# Designing a binder for a Bacillales histidine phosphatase family protein

The target is a histidine phosphatase family protein from Bacillales.

Target sequence: MHNFYFVRHGETLANVENKIQGQSDASLTENGKDMIENLALELKSRDLQFDLVYSSNQKRAIETKDIILKTLANESIVFHADAGLREWEFGTFDGQDIEETFSNLKKLKLQNLTDGEPSELTLKEVANVIFNMDKSGQAESWEVLKDRVWSSFSSIVSKATASGAKNVLIVSHGLTISTLLYIIDKDRDKFKNISNGSIVVVSYEEGMYKVS

Starting binder: SEDETEDQREARRMIYRAVAEDPEVRRRYEEALEVAVESGEDDEEALEEALDAFLAAAVKALRENGVQVDFALHIIIYNVASAMAEEYREANQ

In silico complex, binder last:
Amino acid sequence: MHNFYFVRHGETLANVENKIQGQSDASLTENGKDMIENLALELKSRDLQFDLVYSSNQKRAIETKDIILKTLANESIVFHADAGLREWEFGTFDGQDIEETFSNLKKLKLQNLTDGEPSELTLKEVANVIFNMDKSGQAESWEVLKDRVWSSFSSIVSKATASGAKNVLIVSHGLTISTLLYIIDKDRDKFKNISNGSIVVVSYEEGMYKVS
Amino acid sequence: SEDETEDQREARRMIYRAVAEDPEVRRRYEEALEVAVESGEDDEEALEEALDAFLAAAVKALRENGVQVDFALHIIIYNVASAMAEEYREANQ
């Protein structure tokens, strides 16, 4: 059995300022560093050791990984930065106010109502609305997001299986982790909120995934 | 197996408490829904304004409880409003 420990990066200034943070690459706040150190101390108290370490190639994820490995005294482990684990690309909306961007998405949703009432938003719908609104051409459609996230995770699972790794650390981003959880468990259409510095564990054994 | 985690359930409870703590926001949202049901047509502007007030109130309440409200949590808040609309329509047919 292989356990994949997904950590959302620590708090950044963009998080505090309520800005969309796709490819913008702010550093962790002091509070963000403290929260990650506390998470790592809890993992250390359980004698948790990682056999493989991956992170998004974005600075905030790498900084989070560094704090975890330093606190666990595990700094010599080979680590791989994986661009497929990066946050959703928001194109022109990157760095903009979250509430303003969401208001525009909401307006488009309401223009397409069939019964005169709001209907549920899915991750697929949100990604595709952002993709269609983005004039830069850099935002990703749902299929592109889904494929790159799954491809990266599948490669990591294959390497963990081939090496006999039991515990794998993966530092990534809120929407990217949510995308992965949707892919693994489609019966959970309900959106999962992934807080800064939180952890989600995915177990893999003989072709079967389990979110715990 | 559960479809929701404890964290998701707590977020939904905070959103529902936020609506209850501002009964004017709830009343306005339900009135906009009532107009849509009675007319058989959408009053898109009224619904949009009511939904904006709902979202703002929920965001405020979550922040006052120390919750960082990111883009993802806005989706959850919207989906609570969607669930309320469905419940209102079922109760008033």

All structures and effects described here come from computational prediction, not from measurement.

## Round 1: glutamine 8 to glutamate, glutamate 44 to arginine, serine 82 to asparagine

Against the starting binder, this variant is predicted to be equivalent. Glu8 loses glutamine's contacts with target Phe191 and Lys192, while Arg44 trades packing on target Gln111 for a hydrogen bond to the Leu110 backbone. Asn82 bonds to target Ser119 instead of the neighbouring backbone. Gains and losses may cancel, and the starting binder remains the parent sequence.

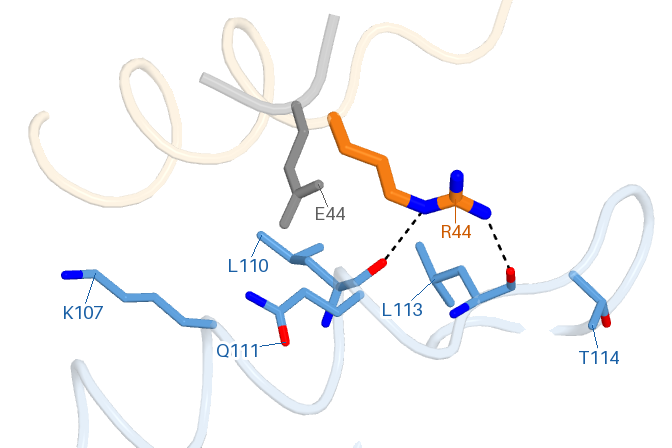
Glutamate 44 to arginine near target Leu110 and Gln111, with the old side chain gray, the new one orange and target residues blue. Dashes in these pictures mark polar contacts in a single prediction; only those that persist from model to model count as bonds in the text.

## Round 2: glutamine 8 to alanine, glutamate 48 to glycine

Predicted binding is preserved under these swaps. Ala8 only grazes target Phe191, and Gly48 gives up the salt bridge to target Lys106 and the packing on Lys107 and Leu110. Neither original side chain seems essential, but the parent sequence stays.

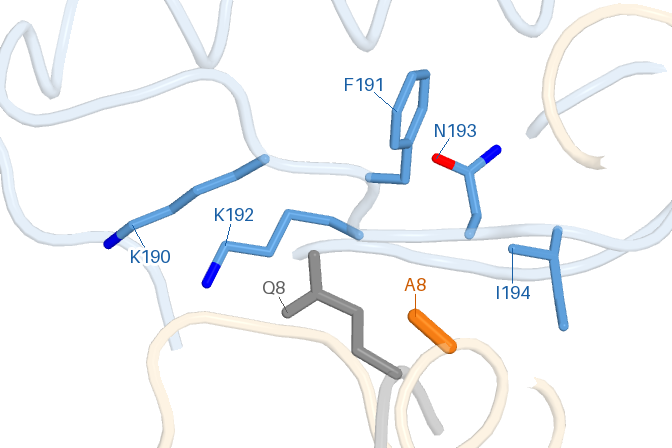
Glutamine 8 to alanine beside target Phe191 and Lys192.

## Round 3: glutamine 8 to glutamate, histidine 74 to tyrosine, isoleucine 75 to aspartate

These swaps severely undermine the modelled interaction, leaving no reliable placement for the binder. In the parent sequence, His74 rests on target Ile98, Glu99 and Phe102, and Ile75 on Val126. Glu8 is tolerated in round 1, so suspicion falls on the other two, especially the charge that Asp75 brings to a hydrophobic surface.

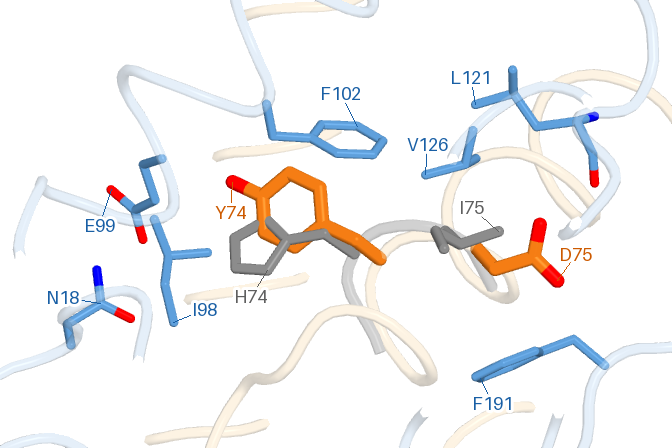
Histidine 74 to tyrosine and isoleucine 75 to aspartate, laid onto the earlier pose near target Ile98, Phe102 and Val126.

## Round 4: phenylalanine 71 to histidine, isoleucine 76 to leucine

The predicted verdict is a badly impaired binder, with no trustworthy pose. Phe71 normally sits among target Ile20, Ile98, Phe102, Val126 and Ile130, a greasy pocket that probably suits the smaller, polar histidine poorly. Leucine may also fit less well where Ile76 meets target Phe191 and Asn193.

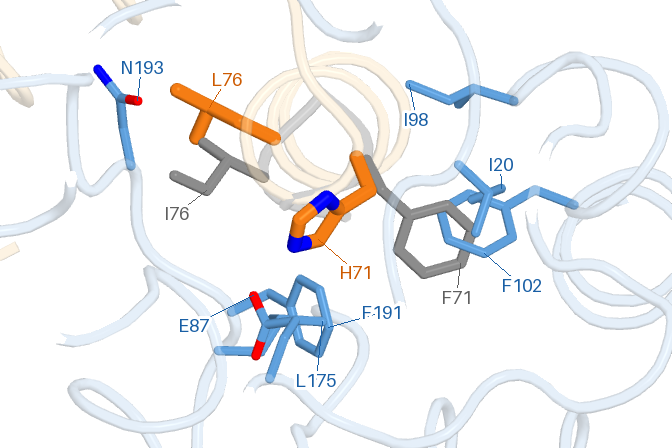
Phenylalanine 71 to histidine and isoleucine 76 to leucine, with target Ile20, Ile98, Phe102 and Phe191.

## Round 5: aspartate 52 to glutamine, valine 59 to alanine

This variant is expected to bind more weakly than the parent sequence. Neutral Gln52 lies against target Ser103 in place of the salt bridge to Lys106, and the binder shifts. Position 59 only brushes target Glu99 with either side chain, making the lost charge pair the likelier cause.

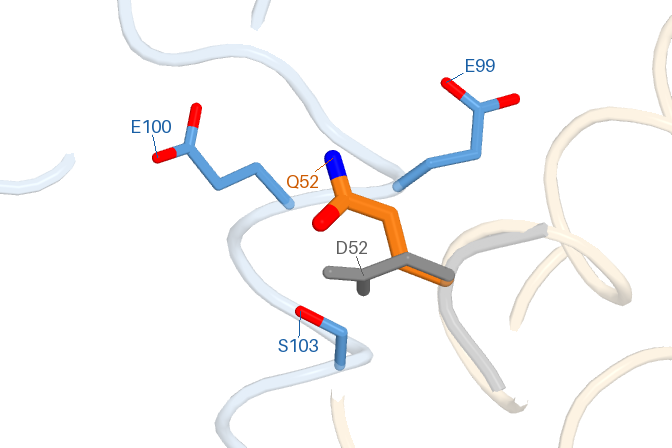
Aspartate 52 to glutamine near target Ser103, with the old binder laid onto the new pose.

## Round 6: valine 59 to lysine, phenylalanine 71 to aspartate, arginine 89 to lysine

Put simply, these swaps are predicted to make the binder stick far less tightly. No dependable pose emerges. Asp71 would bury a charge in the target's hydrophobic pocket, a plausible cause, although the changes at Val59 and at Arg89, the partner of target Glu117, could contribute.

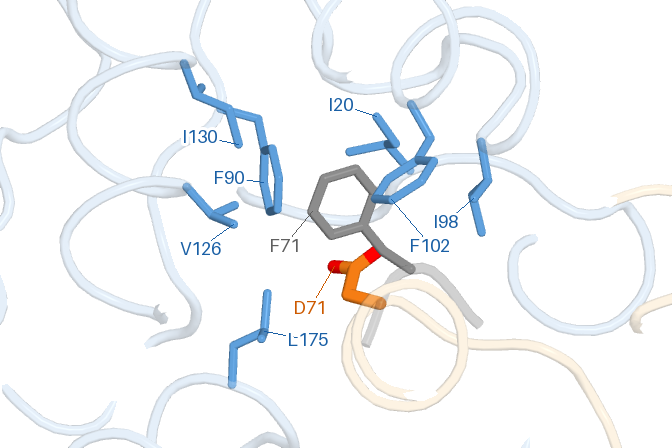
Phenylalanine 71 to aspartate, laid onto the earlier pose among target Ile20, Ile98, Phe102, Val126 and Ile130.

## Round 7: aspartate 52 to lysine, aspartate 70 to asparagine, arginine 89 to histidine

Compared with the parent sequence, predicted binding is weaker. The original salt bridges to target Lys106, Arg8 and Glu117 all disappear. In a shifted pose, Lys52 pairs with target Glu100, Asn70 hydrogen-bonds to Asn193 and the Ile194 backbone, and His89 finds no lasting partner. The new contacts apparently fail to repay the losses.

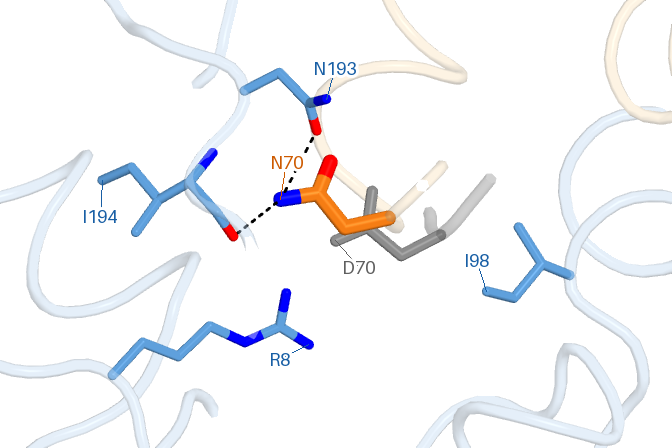
Aspartate 70 to asparagine near target Arg8, Asn193 and Ile194.

## Round 8: glutamate 2 to lysine, asparagine 79 to tyrosine, serine 82 to histidine

Modelled binding is heavily impaired. Asn79 and Ser82 normally hydrogen-bond to the backbone of the target loop from Pro118 to Leu121. Tyr79 instead packs against target Leu110 and Leu121, His82 loses contact, and the binder moves. Position 2 stays off the interface, so bulky rings disrupting the loop bonds are the likely explanation.

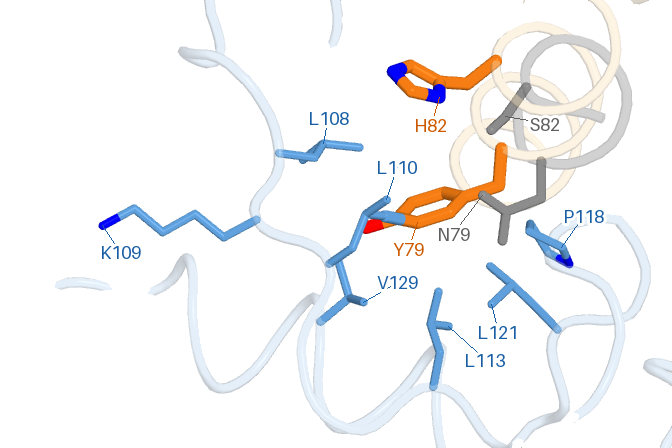
Asparagine 79 to tyrosine and serine 82 to histidine near target Leu110, Pro118 and Leu121, with the old binder laid onto the new pose.

## Round 9: aspartate 3 to glycine, glutamine 8 to isoleucine, histidine 74 to phenylalanine

These swaps reinforce the predicted interaction, and the variant becomes the parent sequence. Phe74 keeps histidine's neighbours, target Ile98, Glu99 and Phe102, and its nonpolar ring plausibly suits the two hydrophobic ones better. Ile8 exchanges a hydrogen bond to the target Phe191 backbone for packing on Ile194, while position 3 remains marginal. No swap can be credited alone.

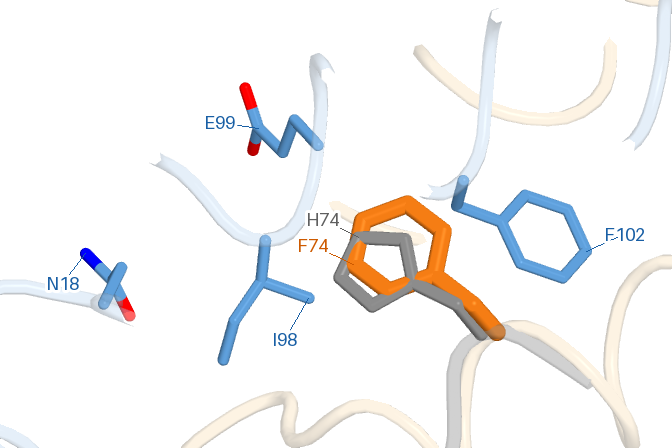
Histidine 74 to phenylalanine against target Ile98, Glu99 and Phe102.

## Round 10: leucine 73 to tyrosine, serine 82 to tyrosine

The prediction here is an impaired binder. Tyr73 scarcely reaches target Asn193 and Ser195. Tyr82 spreads over target Leu113 and Pro118 to Glu120, replacing serine's backbone bonds with one to Glu117. The pose shifts, and binder Leu51 and Leu55 lose target Leu110 and Lys106, respectively, so the added bulk may disturb the wider fit.

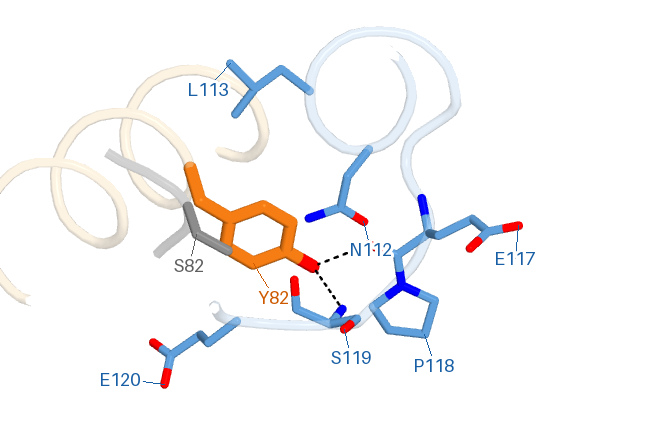
Serine 82 to tyrosine beside target Leu113, Glu117, Pro118, Ser119 and Glu120.

## Round 11: serine 1 to arginine, arginine 89 to tyrosine

This variant is computed to bind more weakly than the parent sequence. Tyr89 still lies against target Glu117 but cannot form arginine's salt bridge. Position 1 makes no stable contact in either form, so the missing charge pair probably accounts for the drop.

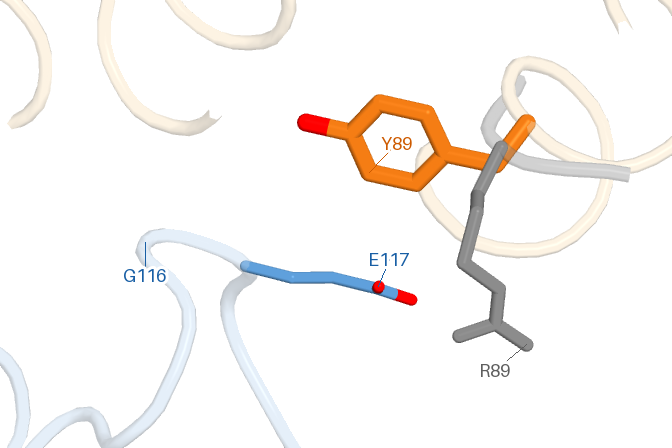
Arginine 89 to tyrosine beside target Glu117.

## Round 12: glutamine 68 to glutamate, tyrosine 78 to phenylalanine, serine 82 to asparagine

In short, the binder is predicted to hold on far less tightly. Glu68 loses glutamine's hydrogen bond to the target Asn15 backbone. As the pose shifts, Phe78 keeps target Lys106, Lys109 and Leu121 but loses Phe102 and Pro118. Asn82, which bonds to the target Ser119 backbone, is tolerated in round 1, pointing tentatively to the other swaps.

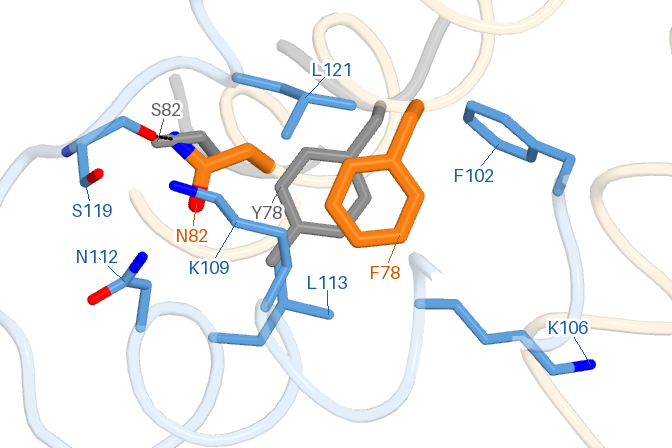
Tyrosine 78 to phenylalanine and serine 82 to asparagine near target Phe102, Lys106, Ser119 and Leu121.

## Round 13: phenylalanine 71 to tyrosine, tyrosine 78 to lysine

Relative to the parent sequence, predicted binding is far weaker, and no convincing pose is found. Tyr71 would bring a hydroxyl into the hydrophobic pocket. Lys78 removes a broadly packed ring and would put positive charge near target Lys106 and Lys109. Either could be responsible.

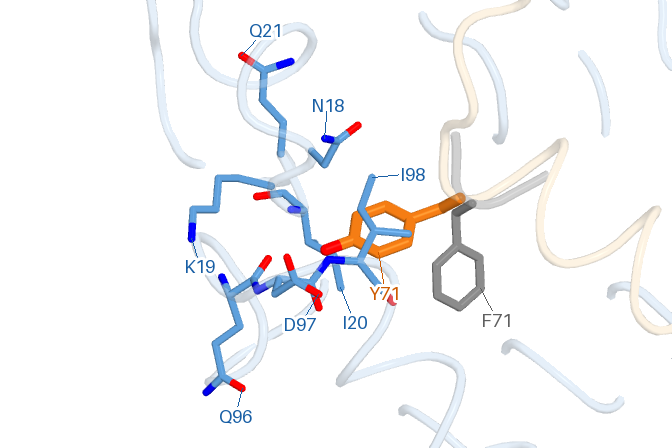
Phenylalanine 71 to tyrosine, laid onto the earlier pose near target Ile20 and Ile98.

## Round 14: glutamate 4 to leucine, alanine 11 to glutamine, alanine 72 to leucine

Binding is predicted to suffer under these swaps. Leu4 removes a like-charge approach to target Asp189 and rests on Lys192, Gln11 skims target Asn193, and Leu72 adds target Leu175 to alanine's contact with Phe191. These changes look favorable and do not explain the result.

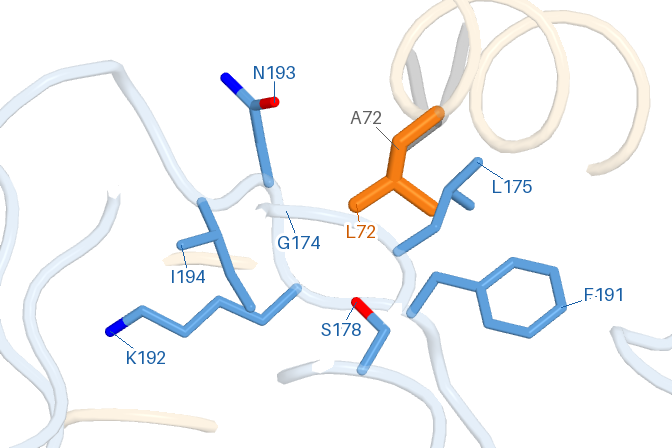
Alanine 72 to leucine near target Leu175 and Phe191.

## Round 15: leucine 51 to histidine, isoleucine 76 to leucine, arginine 89 to glutamine

Together, these swaps sharply undermine the computed interaction. His51 loses target Leu110, as do binder Leu47 and Glu48. Leu76 comes away from target Phe191, and Gln89 from Glu117. Losing hold in several places probably adds up, and the result hints that isoleucine's shape matters at 76.

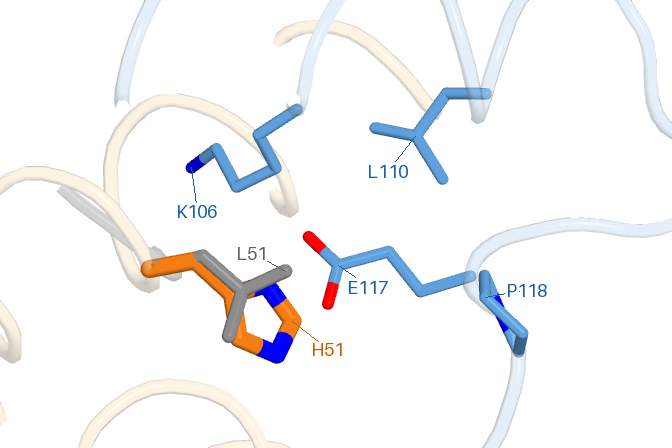
Leucine 51 to histidine near target Lys106 and Leu110.

## Round 16: glutamate 4 to glutamine, glutamate 48 to lysine

The forecast is a much poorer binder. Gln4 makes only glancing contacts. Lys48 leaves target Lys107 and Leu110 to hydrogen-bond with Ser103, the pose shifts, and binder Asp52 loses its bridge to Lys106. Since glycine is tolerated at 48 in round 2, repulsion from the target's lysines seems likelier than a need for glutamate.

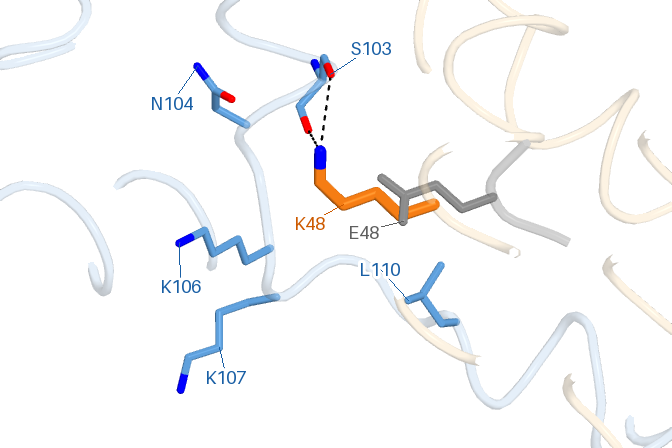
Glutamate 48 to lysine near target Ser103, Lys106 and Lys107.

## Round 17: aspartate 70 to glutamate, phenylalanine 74 to arginine

This variant is expected to bind far more weakly than the parent sequence. Glu70 retains the salt bridge to target Arg8. Arg74 gains one to target Glu99 but loses Ile98, and the binder shifts. A charge pair may be poor compensation for the ring's packing, though the longer acid at 70 could also displace the binder.

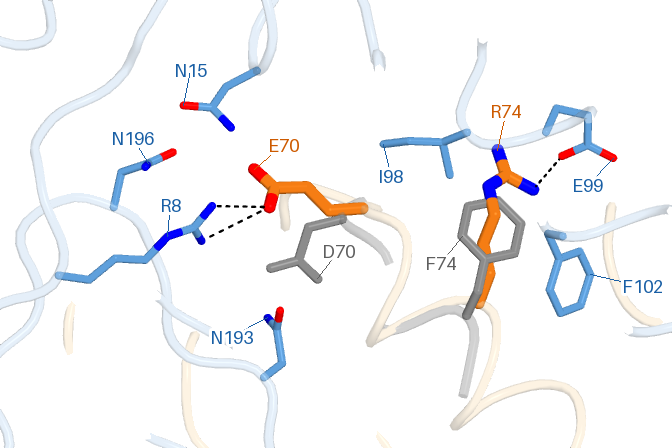
Phenylalanine 74 to arginine and aspartate 70 to glutamate, with target Arg8, Ile98, Glu99 and Phe102.

## Round 18: isoleucine 8 to glutamate, methionine 14 to leucine

Put simply, these swaps are predicted to make the binder stick more tightly, and both are kept. Glu8 leaves target Ile194 and forms a salt bridge with Lys190, despite lying near Glu120. In the shifted pose, binder Thr5 meets target Lys190, and Asp7 meets Lys192 and Asn193. Leu14 has no steady target contact but could act indirectly. Glu8 finds no partner in round 1, so any benefit seems to depend on the surrounding sequence.

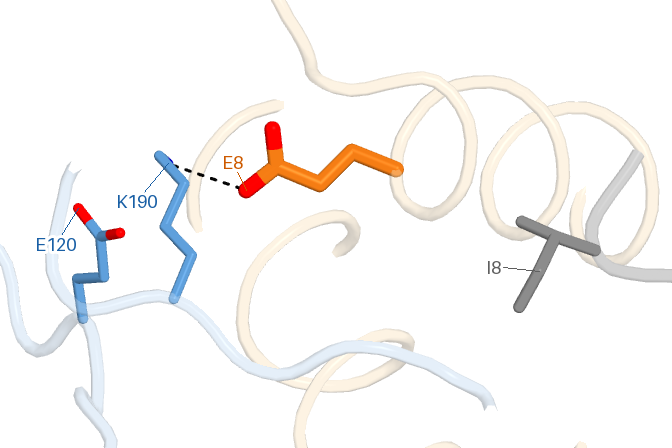
Isoleucine 8 to glutamate near target Glu120 and Lys190, with the old binder laid onto the new pose.

## The resulting binder

The best design carries Gly3, Glu8, Leu14 and Phe74. It is predicted to bind far better than the starting binder, with a confidently modelled interface.

Final sequence: SEGETEDEREARRLIYRAVAEDPEVRRRYEEALEVAVESGEDDEEALEEALDAFLAAAVKALRENGVQVDFALFIIIYNVASAMAEEYREANQ

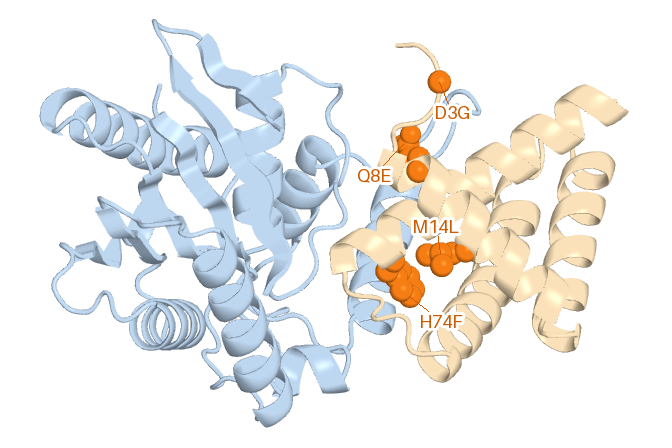
The final complex, with the target pale blue, the binder pale orange and side chains that differ from the start as orange spheres.

## What this target wants

The predictions favor a hydrophobic centre on the binder's fourth helix: Phe71 in the pocket around target Ile20, Ile98 and Val126, Phe74 against Ile98 and Phe102, Ile75 on Val126, and Ile76 on Phe191. Tyr78 covers target Phe102, Lys106 and Leu121, while Asn79 and a small polar residue at 82 hydrogen-bond to the loop from Ser119 to Leu121.

Around this centre, they favor complementary polar groups: binder Asp52 and Glu48 by target Lys106, Asp70 by Arg8, Arg63 by Glu99, and Glu8 by Lys190. Gln68 supplies a hydrogen bond. Arg89 seems worth keeping, although its bridge to target Glu117 is absent from the final pose.

The predictions disfavor polar replacements at 71, charge at 74, 75 or 78, bulky rings at 79 and 82, lysine at 48, and loss of the acid at 52. Every round combines swaps, so these preferences remain inferences.